The binder covers a patch on a Streptomyces isomerase where several loops meet short stretches of helix. Small and nonpolar residues make up much of this surface, with arginines set among them.

Target sequence: MPLITVDHSAGLDERLDHDGLAGAVHQACVDKVAARIPACKTTFRSAGENVVGDGAEPVQVLHVEIALLAGRTEEAKAALAETVLGLLPAHIQDPAGVHLSVEVRDLDPAYRSAIA

Starting binder, a 68-residue minibinder: SSEQEEALDLLERMLRALQRGPDIELARRAISIIFKLKPDLERTGDKEGMRRLERIKDKIMEIVDDNF

Computed backbone of the complex, before any changes:
Amino acid sequence: MPLITVDHSAGLDERLDHDGLAGAVHQACVDKVAARIPACKTTFRSAGENVVGDGAEPVQVLHVEIALLAGRTEEAKAALAETVLGLLPAHIQDPAGVHLSVEVRDLDPAYRSAIA
Amino acid sequence: SSEQEEALDLLERMLRALQRGPDIELARRAISIIFKLKPDLERTGDKEGMRRLERIKDKIMEIVDDNF
Repeated sequence: MPLITVDHSAGLDERLDHDGLAGAVHQACVDKVAARIPACKTTFRSAGENVVGDGAEPVQVLHVEIALLAGRTEEAKAALAETVLGLLPAHIQDPAGVHLSVEVRDLDPAYRSAIA
Repeated sequence: SSEQEEALDLLERMLRALQRGPDIELARRAISIIFKLKPDLERTGDKEGMRRLERIKDKIMEIVDDNF
């Protein structure tokens, strides 16, 4: 951990700097929540369909979830979310009008991981 | 302060325990202490305490990253 998921509308498929976005998010996790780069994992998920509001206009969306082992303060998690939200536009071609969101959450106490 | 020194001493004991065997519950507790202690050391300007905390944190987080 951190486990990072970037869920986005398919309209962004050709507009994302995947490596740059992941690298910036990984560094934010180091700076804000005491993560280490080798432990950061980002998965990108392109949605086949999306609807925003009444569906009248094609609005692009991008949501970042960052899952952490528990123990960080709410202040540190909020600072991470704000930092990540602020860096996202630089990694999106033509970012104006894209709806952006970030959530930081704690992994369940039953969380387990391994390297096979 | 003596409370801050006691917290650093506790973290060092927790580091030694984690080095003997990874324990996810102990890791969560150590992370909690680190994040509560850091603002206290910053507020009081304890530069030596901050250096000590950073060293212990780096070693604990390396174990966490390798195992969790």

The binder's second helix lays I24, R28, I31 and S32 along the target loop from L69 to R72, and sets F35 against target V33, A34, R72 and A76. Its third helix meets target A34, R36 and A39, and its last residue, F68, hydrogen-bonds to target M1, Y111 and S113.

All structures here are computer models, and every effect on binding is predicted from them rather than measured. Each design is made from, and compared with, the best one so far, called the reference.

## Design 1: position 35

What does F35→Y, in the binder's second helix, do?

Result: Predicted affinity falls sharply. F35 nestles among target V33, A34, R72 and A76, whereas the tyrosine variant cannot be placed reliably on the target. The only addition is a hydroxyl, which may be hard to accommodate in this largely nonpolar site.

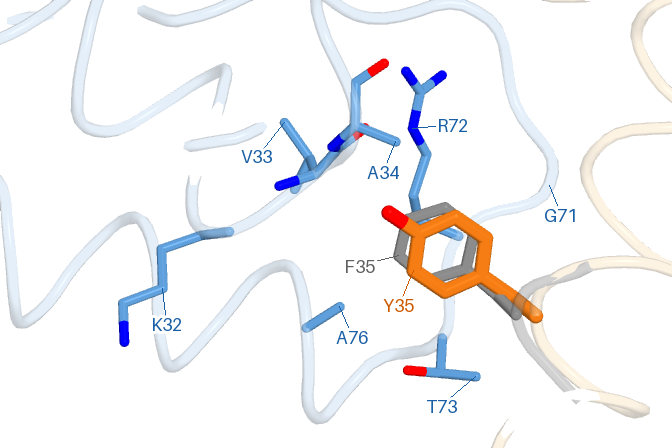
Binder F35→Y, with the old side chain gray, the new one orange, and target residues including V33, A34, R72 and A76 blue. The close-ups each come from a single predicted structure, whose polar contacts are dashed; the description keeps to bonds found in a majority of the models.

## Design 2: position 64

How does V64→W, in the third helix, fare?

Result: It is expected to hurt badly. V64 only grazes target M1 and L69, and with tryptophan no dependable complex emerges. The space there may be too small for so large a ring system.

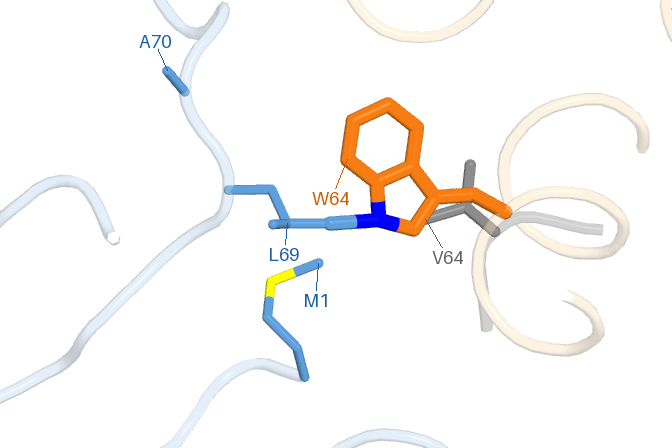
Binder V64→W beside target M1, L69 and A70.

## Design 3: position 67

What follows from N67→I, at the end of the third helix?

Result: The mutation is computed to be unfavorable. Asparagine and isoleucine both just brush target S113, so the contacts do not explain the loss.

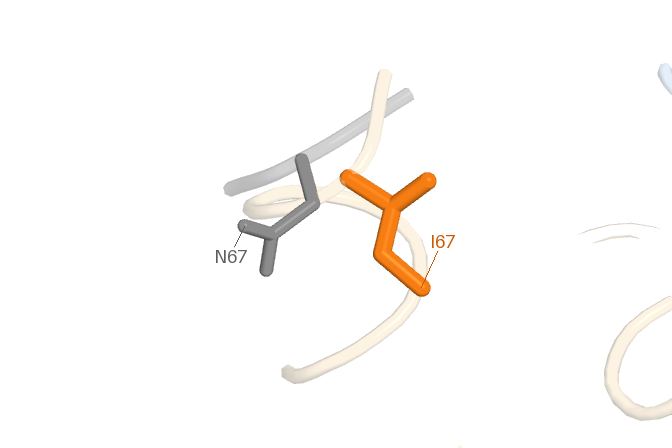
Binder N67→I, with no target residue near enough to be drawn.

## Design 4: position 65

What is the effect of D65→Y, in the third helix?

Result: Predicted affinity falls. D65 forms a salt bridge with target R36 and rests against target A39, while the variant's placement is uncertain. Neutral tyrosine cannot keep that charge pairing, a likely part of the cost.

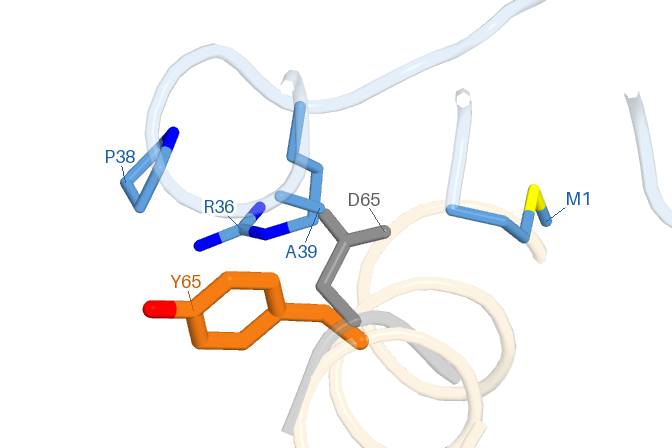
Binder D65→Y near target M1, R36, P38 and A39.

## Design 5: position 31

What happens with I31→D, in the second helix?

Result: It is computed to be strongly unfavorable. I31 lies against target L69, G71 and R72, and the aspartate variant finds no convincing fit. Burying a charge in place of nonpolar packing probably costs more than the nearby arginine can repay.

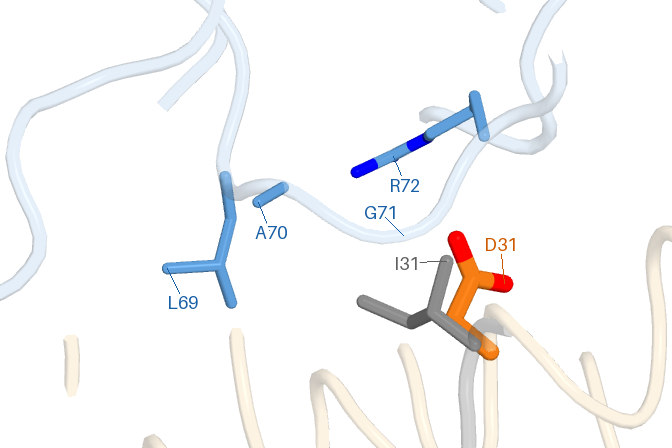
Binder I31→D, laid onto the reference's pose, with target L69, A70, G71 and R72.

## Design 6: positions 62 and 67

How do E62→R and N67→D, both in the third helix, act together?

Result: Predicted affinity is about unchanged, and the reference stays. Like the glutamate it replaces, R62 touches target R36, although it brings like charges close. Position 67 still skims target S113. The charge at 62 may matter little, or the mutations may offset each other.

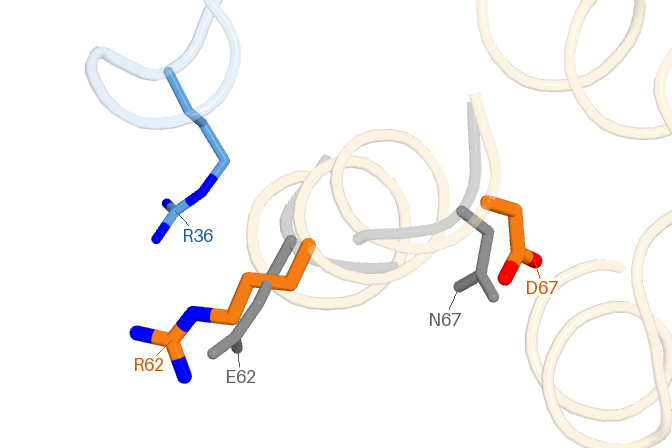
Binder E62→R and N67→D, with target R36.

## Design 7: position 61

What does M61→K do in the third helix?

Result: It is expected to hurt greatly. M61 leans on target A34, but with lysine the binder has no well-defined position. Both side chains are long and flexible, so the likely trouble is a charged tip where a nonpolar one sat.

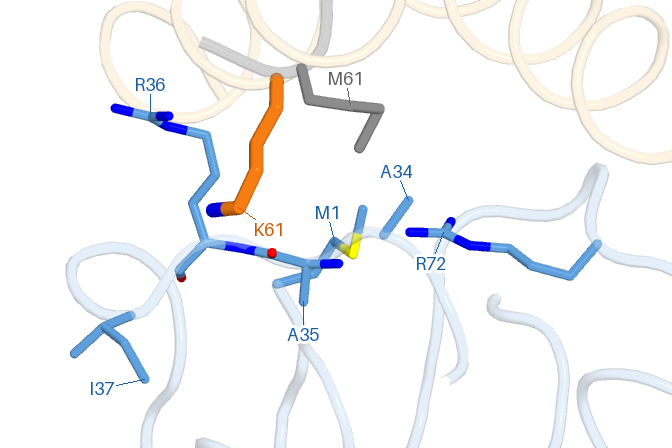
Binder M61→K, laid onto the reference's pose, near target A34, R36 and R72.

## Design 8: positions 31 and 32

What comes of pairing I31→H with S32→E in the second helix?

Result: Predicted affinity falls steeply. In the reference, I31 meets target L69, G71 and R72, and S32 also meets G71. The variant yields no trustworthy complex. This close approach to the target backbone may suit neither a polar ring nor a long acid, though their effects cannot be separated.

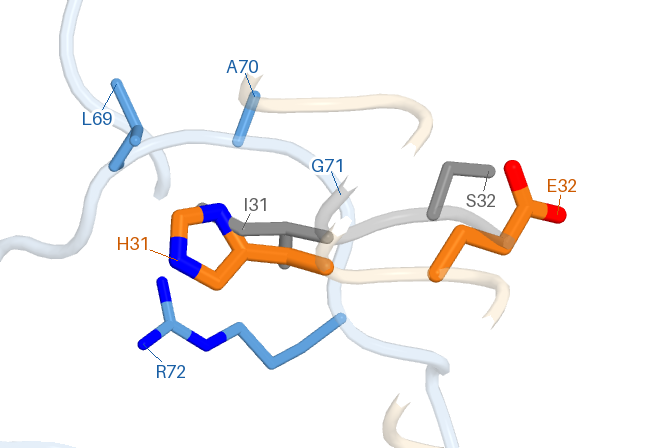
Binder I31→H and S32→E along target L69, A70, G71 and R72.

## Design 9: position 65

How does D65→L, in the third helix, compare with the reference?

Result: It is computed to be highly unfavorable. Leucine branches much as aspartate does but cannot form the salt bridge to target R36, and the binder's placement becomes unreliable. Shape alone seems insufficient here.

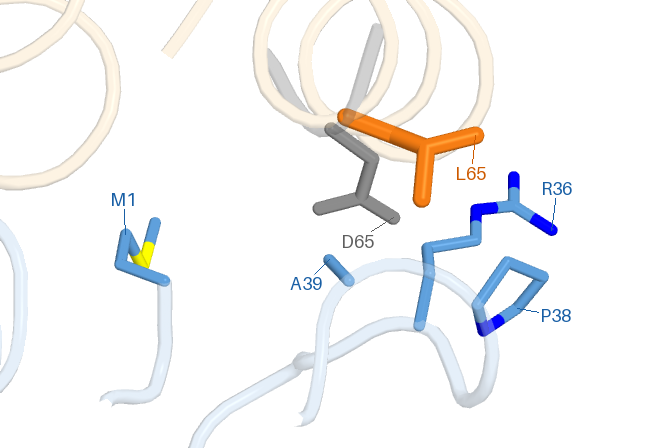
Binder D65→L facing target M1, R36, P38 and A39.

## Design 10: position 28

What happens with R28→M, in the second helix?

Result: Predicted affinity rises, and this design becomes the reference. Methionine keeps arginine's contacts with target L69 and A70 and adds target P109. All are nonpolar, so an uncharged, hydrophobic side chain plausibly matches them better.

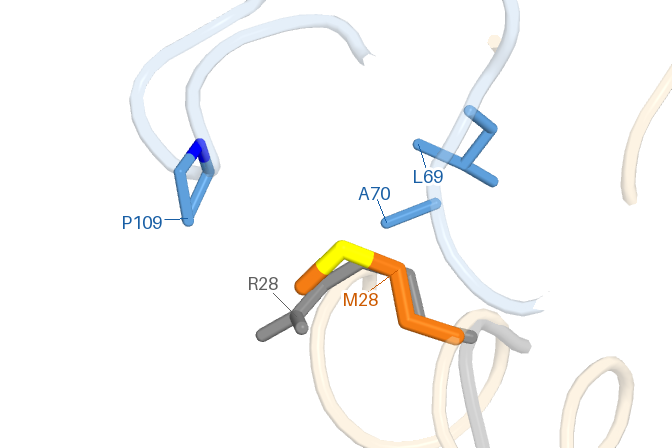
Binder R28→M beside target L69, A70 and P109.

## Design 11: position 57

What is the effect of K57→Q, in the third helix?

Result: It is expected to help, and is carried forward with R28→M. Lysine hardly reaches target A34, whereas glutamine settles against it, perhaps because a neutral side chain is easier to bring beside alanine. Elsewhere, binder M61 loses contact with A34, and binder F68 trades its hydrogen bonds to target M1 and Y111 for a backbone-to-backbone bond with target S113. The gain may therefore not be purely local.

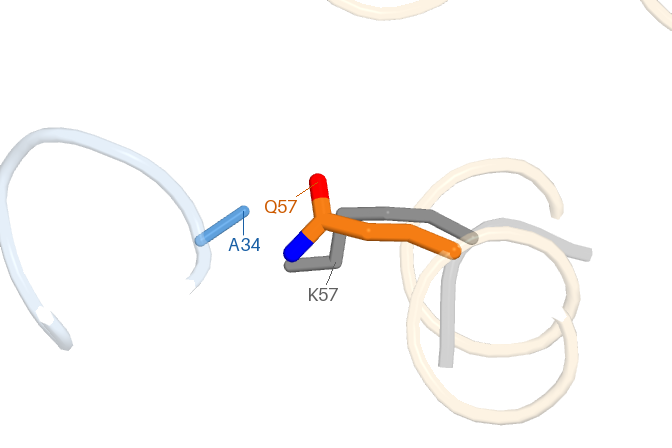
Binder K57→Q next to target A34.

## Design 12: positions 25 and 65

How do E25→D in the second helix and D65→E in the third fare?

Result: Predicted affinity falls sharply. Position 25 still only grazes target P109. E65 keeps the salt bridge with target R36, but its packing shifts from R36 toward target P38. Binder I24 and F68 pick up target Y111, while F68 loses its backbone-to-backbone bond with target S113. Length may matter at 65 as well as charge, although neither mutation is tested alone.

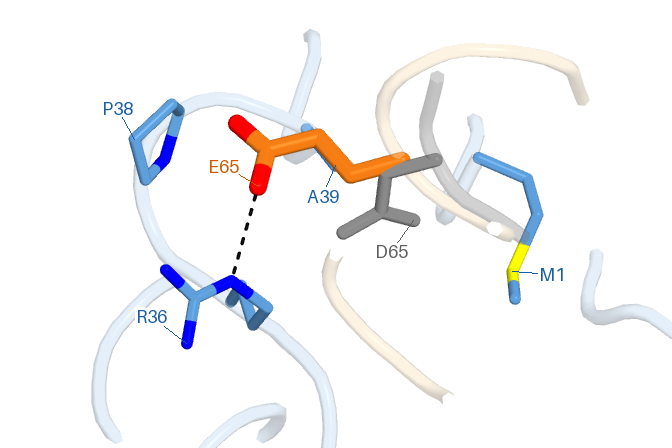
Binder D65→E with target M1, R36, P38 and A39.

## Design 13: positions 35 and 68

What do F35→Y in the second helix and F68→Q at the binder's tail do together?

Result: The pair is expected to hurt severely. Y35 hydrogen-bonds to the backbone of target V33 but loses target A34. Q68 has no lasting contact where F68 bonded to target S113. Binder D65 also stops packing against target R36, while binder V64 gains target L69. Since F35→Y alone is strongly unfavorable in design 1, it may account for much of the loss.

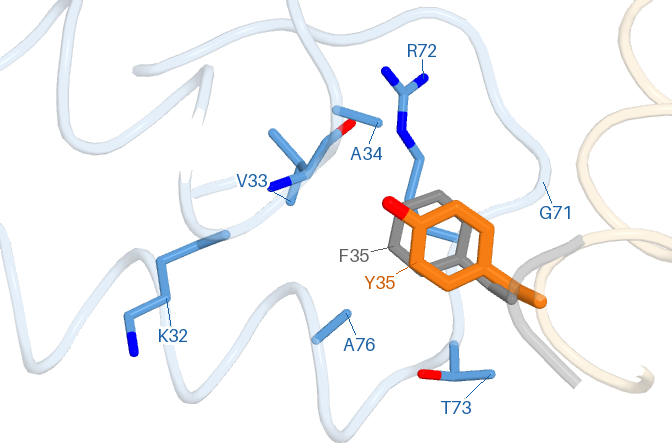
Binder F35→Y among target V33, A34, R72 and A76.

## Design 14: positions 61 and 67

What follows from M61→Q with N67→L, both in the third helix?

Result: They are computed to be very unfavorable. In the current reference, M61 lies against target R36 and N67 skims target S113, but the variant has no reliable placement. Other mutations at each position are unfavorable alone, so either could contribute.

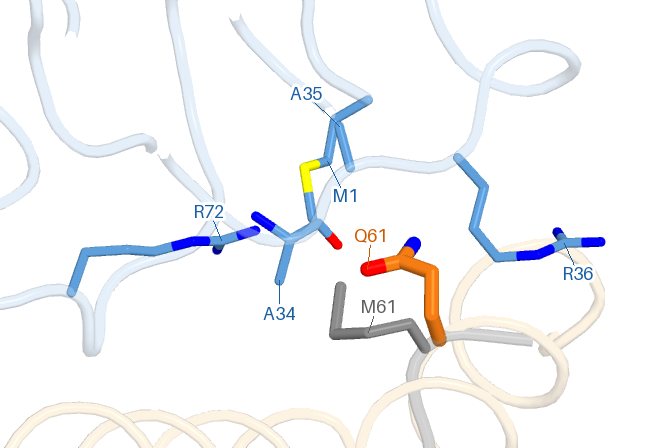
Binder M61→Q, laid onto the reference's pose, near target A34, R36 and R72.

## Design 15: positions 61 and 68

How does the binder respond to M61→Y in the third helix and F68→L at the tail?

Result: Predicted affinity falls a long way. Y61 keeps target R36 and adds target A34 and R72, and binder V64 gains target L69. However, L68 keeps only part of the hydrogen bonding to target S113, and binder S32 leaves target G71. The larger ring may shift the binder, though the tail mutation could also be responsible.

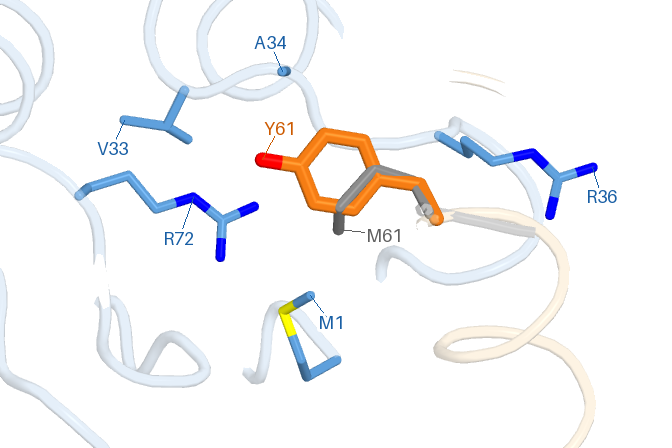
Binder M61→Y beside target V33, A34, R36 and R72.

## Design 16: position 32

What does S32→A, in the second helix, do?

Result: It is expected to hurt. Serine and alanine both sit against target G71. The hydroxyl seems to contribute something, but the contacts do not show what.

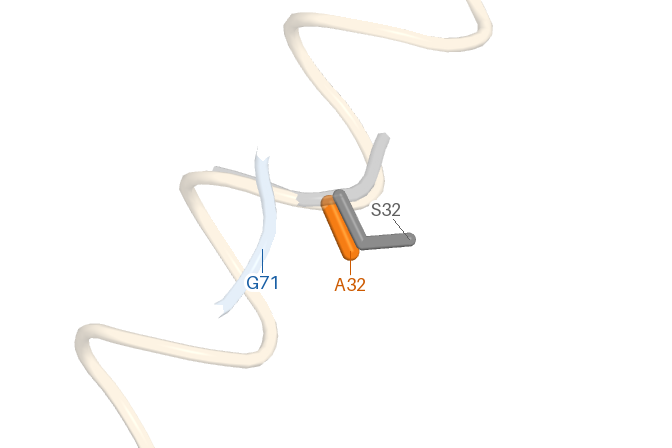
Binder S32→A next to target G71.

## Design 17: positions 28 and 32

What comes of combining M28→Q and S32→A in the second helix?

Result: The combination is computed to be unfavorable. Polar glutamine keeps target A70 but gives up target L69 and P109, while A32 stays on target G71. Binder F68 swaps its backbone-to-backbone bond with target S113 for a bond to target Y111. S32→A is unfavorable by itself, so the share due to M28→Q is unclear.

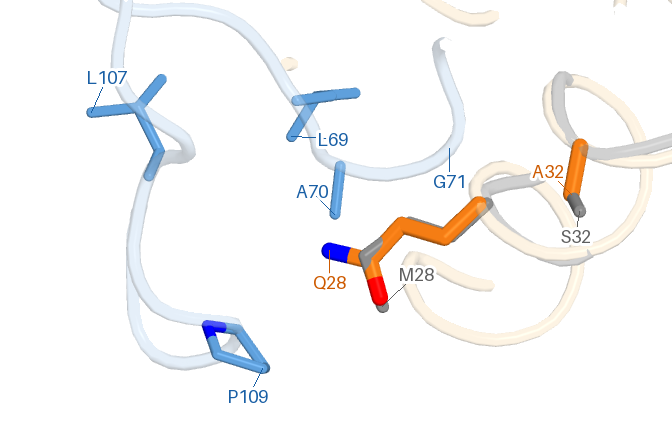
Binder M28→Q and S32→A with target L69, A70, G71 and P109.

## Design 18: position 35

How does F35→L, in the second helix, fare?

Result: Predicted affinity falls steeply. Leucine holds on to target V33 but not A34, R72 or A76. Along the helix, binder I24, M28 and I31 lose target L69, P109 and G71 respectively, although I31 gains A34. Being hydrophobic is apparently not enough without phenylalanine's reach and flat ring.

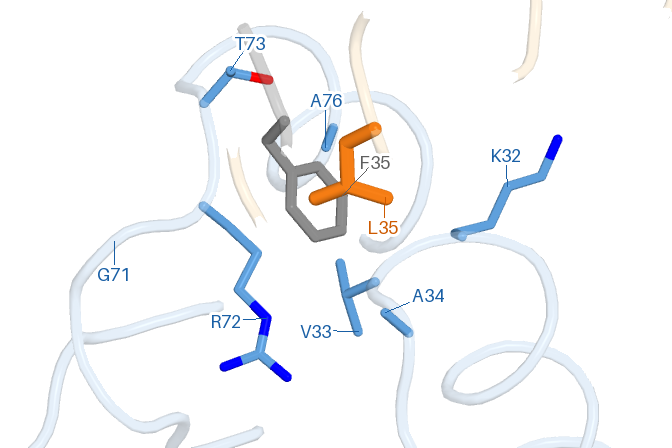
Binder F35→L among target V33, A34, R72 and A76.

## Design 19: positions 25 and 28

What happens with E25→G and M28→I, both in the second helix?

Result: Predicted affinity rises, and both mutations enter the reference. Glycine drops glutamate's faint contact with target P109, and I28 rests on target A70 and P109 without reaching L69. Binder F68 gains target R112, while binder D65 packs less against target R36 but keeps the salt bridge. The less flexible isoleucine may suit this nonpolar patch, but neither mutation can be credited alone.

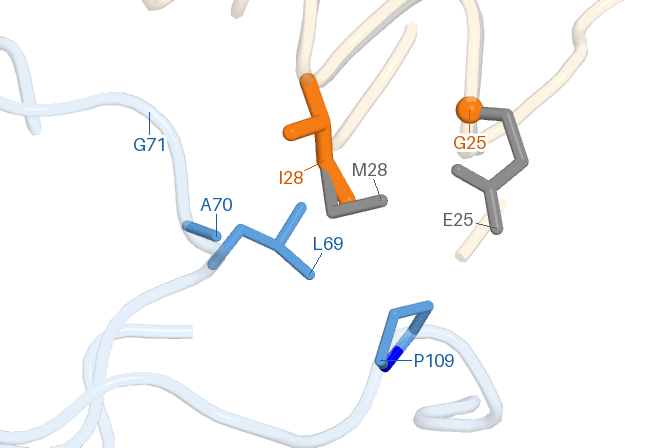
Binder M28→I and E25→G near target L69, A70, G71 and P109.

## The best design

Design 19 is the best overall. It carries E25→G, R28→I (by way of methionine) and K57→Q. Its interface is modelled with confidence, and its predicted affinity is far above that of the start.

Final sequence: SSEQEEALDLLERMLRALQRGPDIGLAIRAISIIFKLKPDLERTGDKEGMRRLERIQDKIMEIVDDNF

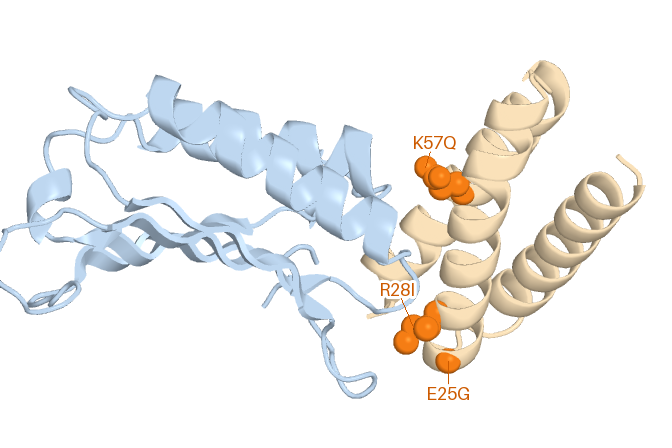
The whole final complex, with the target pale blue, the binder pale orange, and side chains that differ from the start as orange spheres.

## What does this target want from a binder?

The predictions favor a second helix that presents phenylalanine at 35 to target V33, A34, R72 and A76, with isoleucine at 31 and serine at 32 against target G71. Binder I24 and a hydrophobic residue at 28, either methionine or isoleucine (the latter tested only with G25), cover target L69, A70 and P109.

On the third helix, they favor neutral glutamine at 57 beside target A34, and methionine at 61 and aspartate at 65 against target R36, with the aspartate forming a salt bridge. The best design also keeps F68, whose backbone bonds to target S113.

The predictions argue against tyrosine or leucine at 35, aspartate at 31, alanine at 32, lysine at 61, tryptophan at 64, isoleucine at 67 and uncharged tyrosine or leucine at 65. At the positions that carry this interface, even modest changes in side chain can be computed to cost a great deal.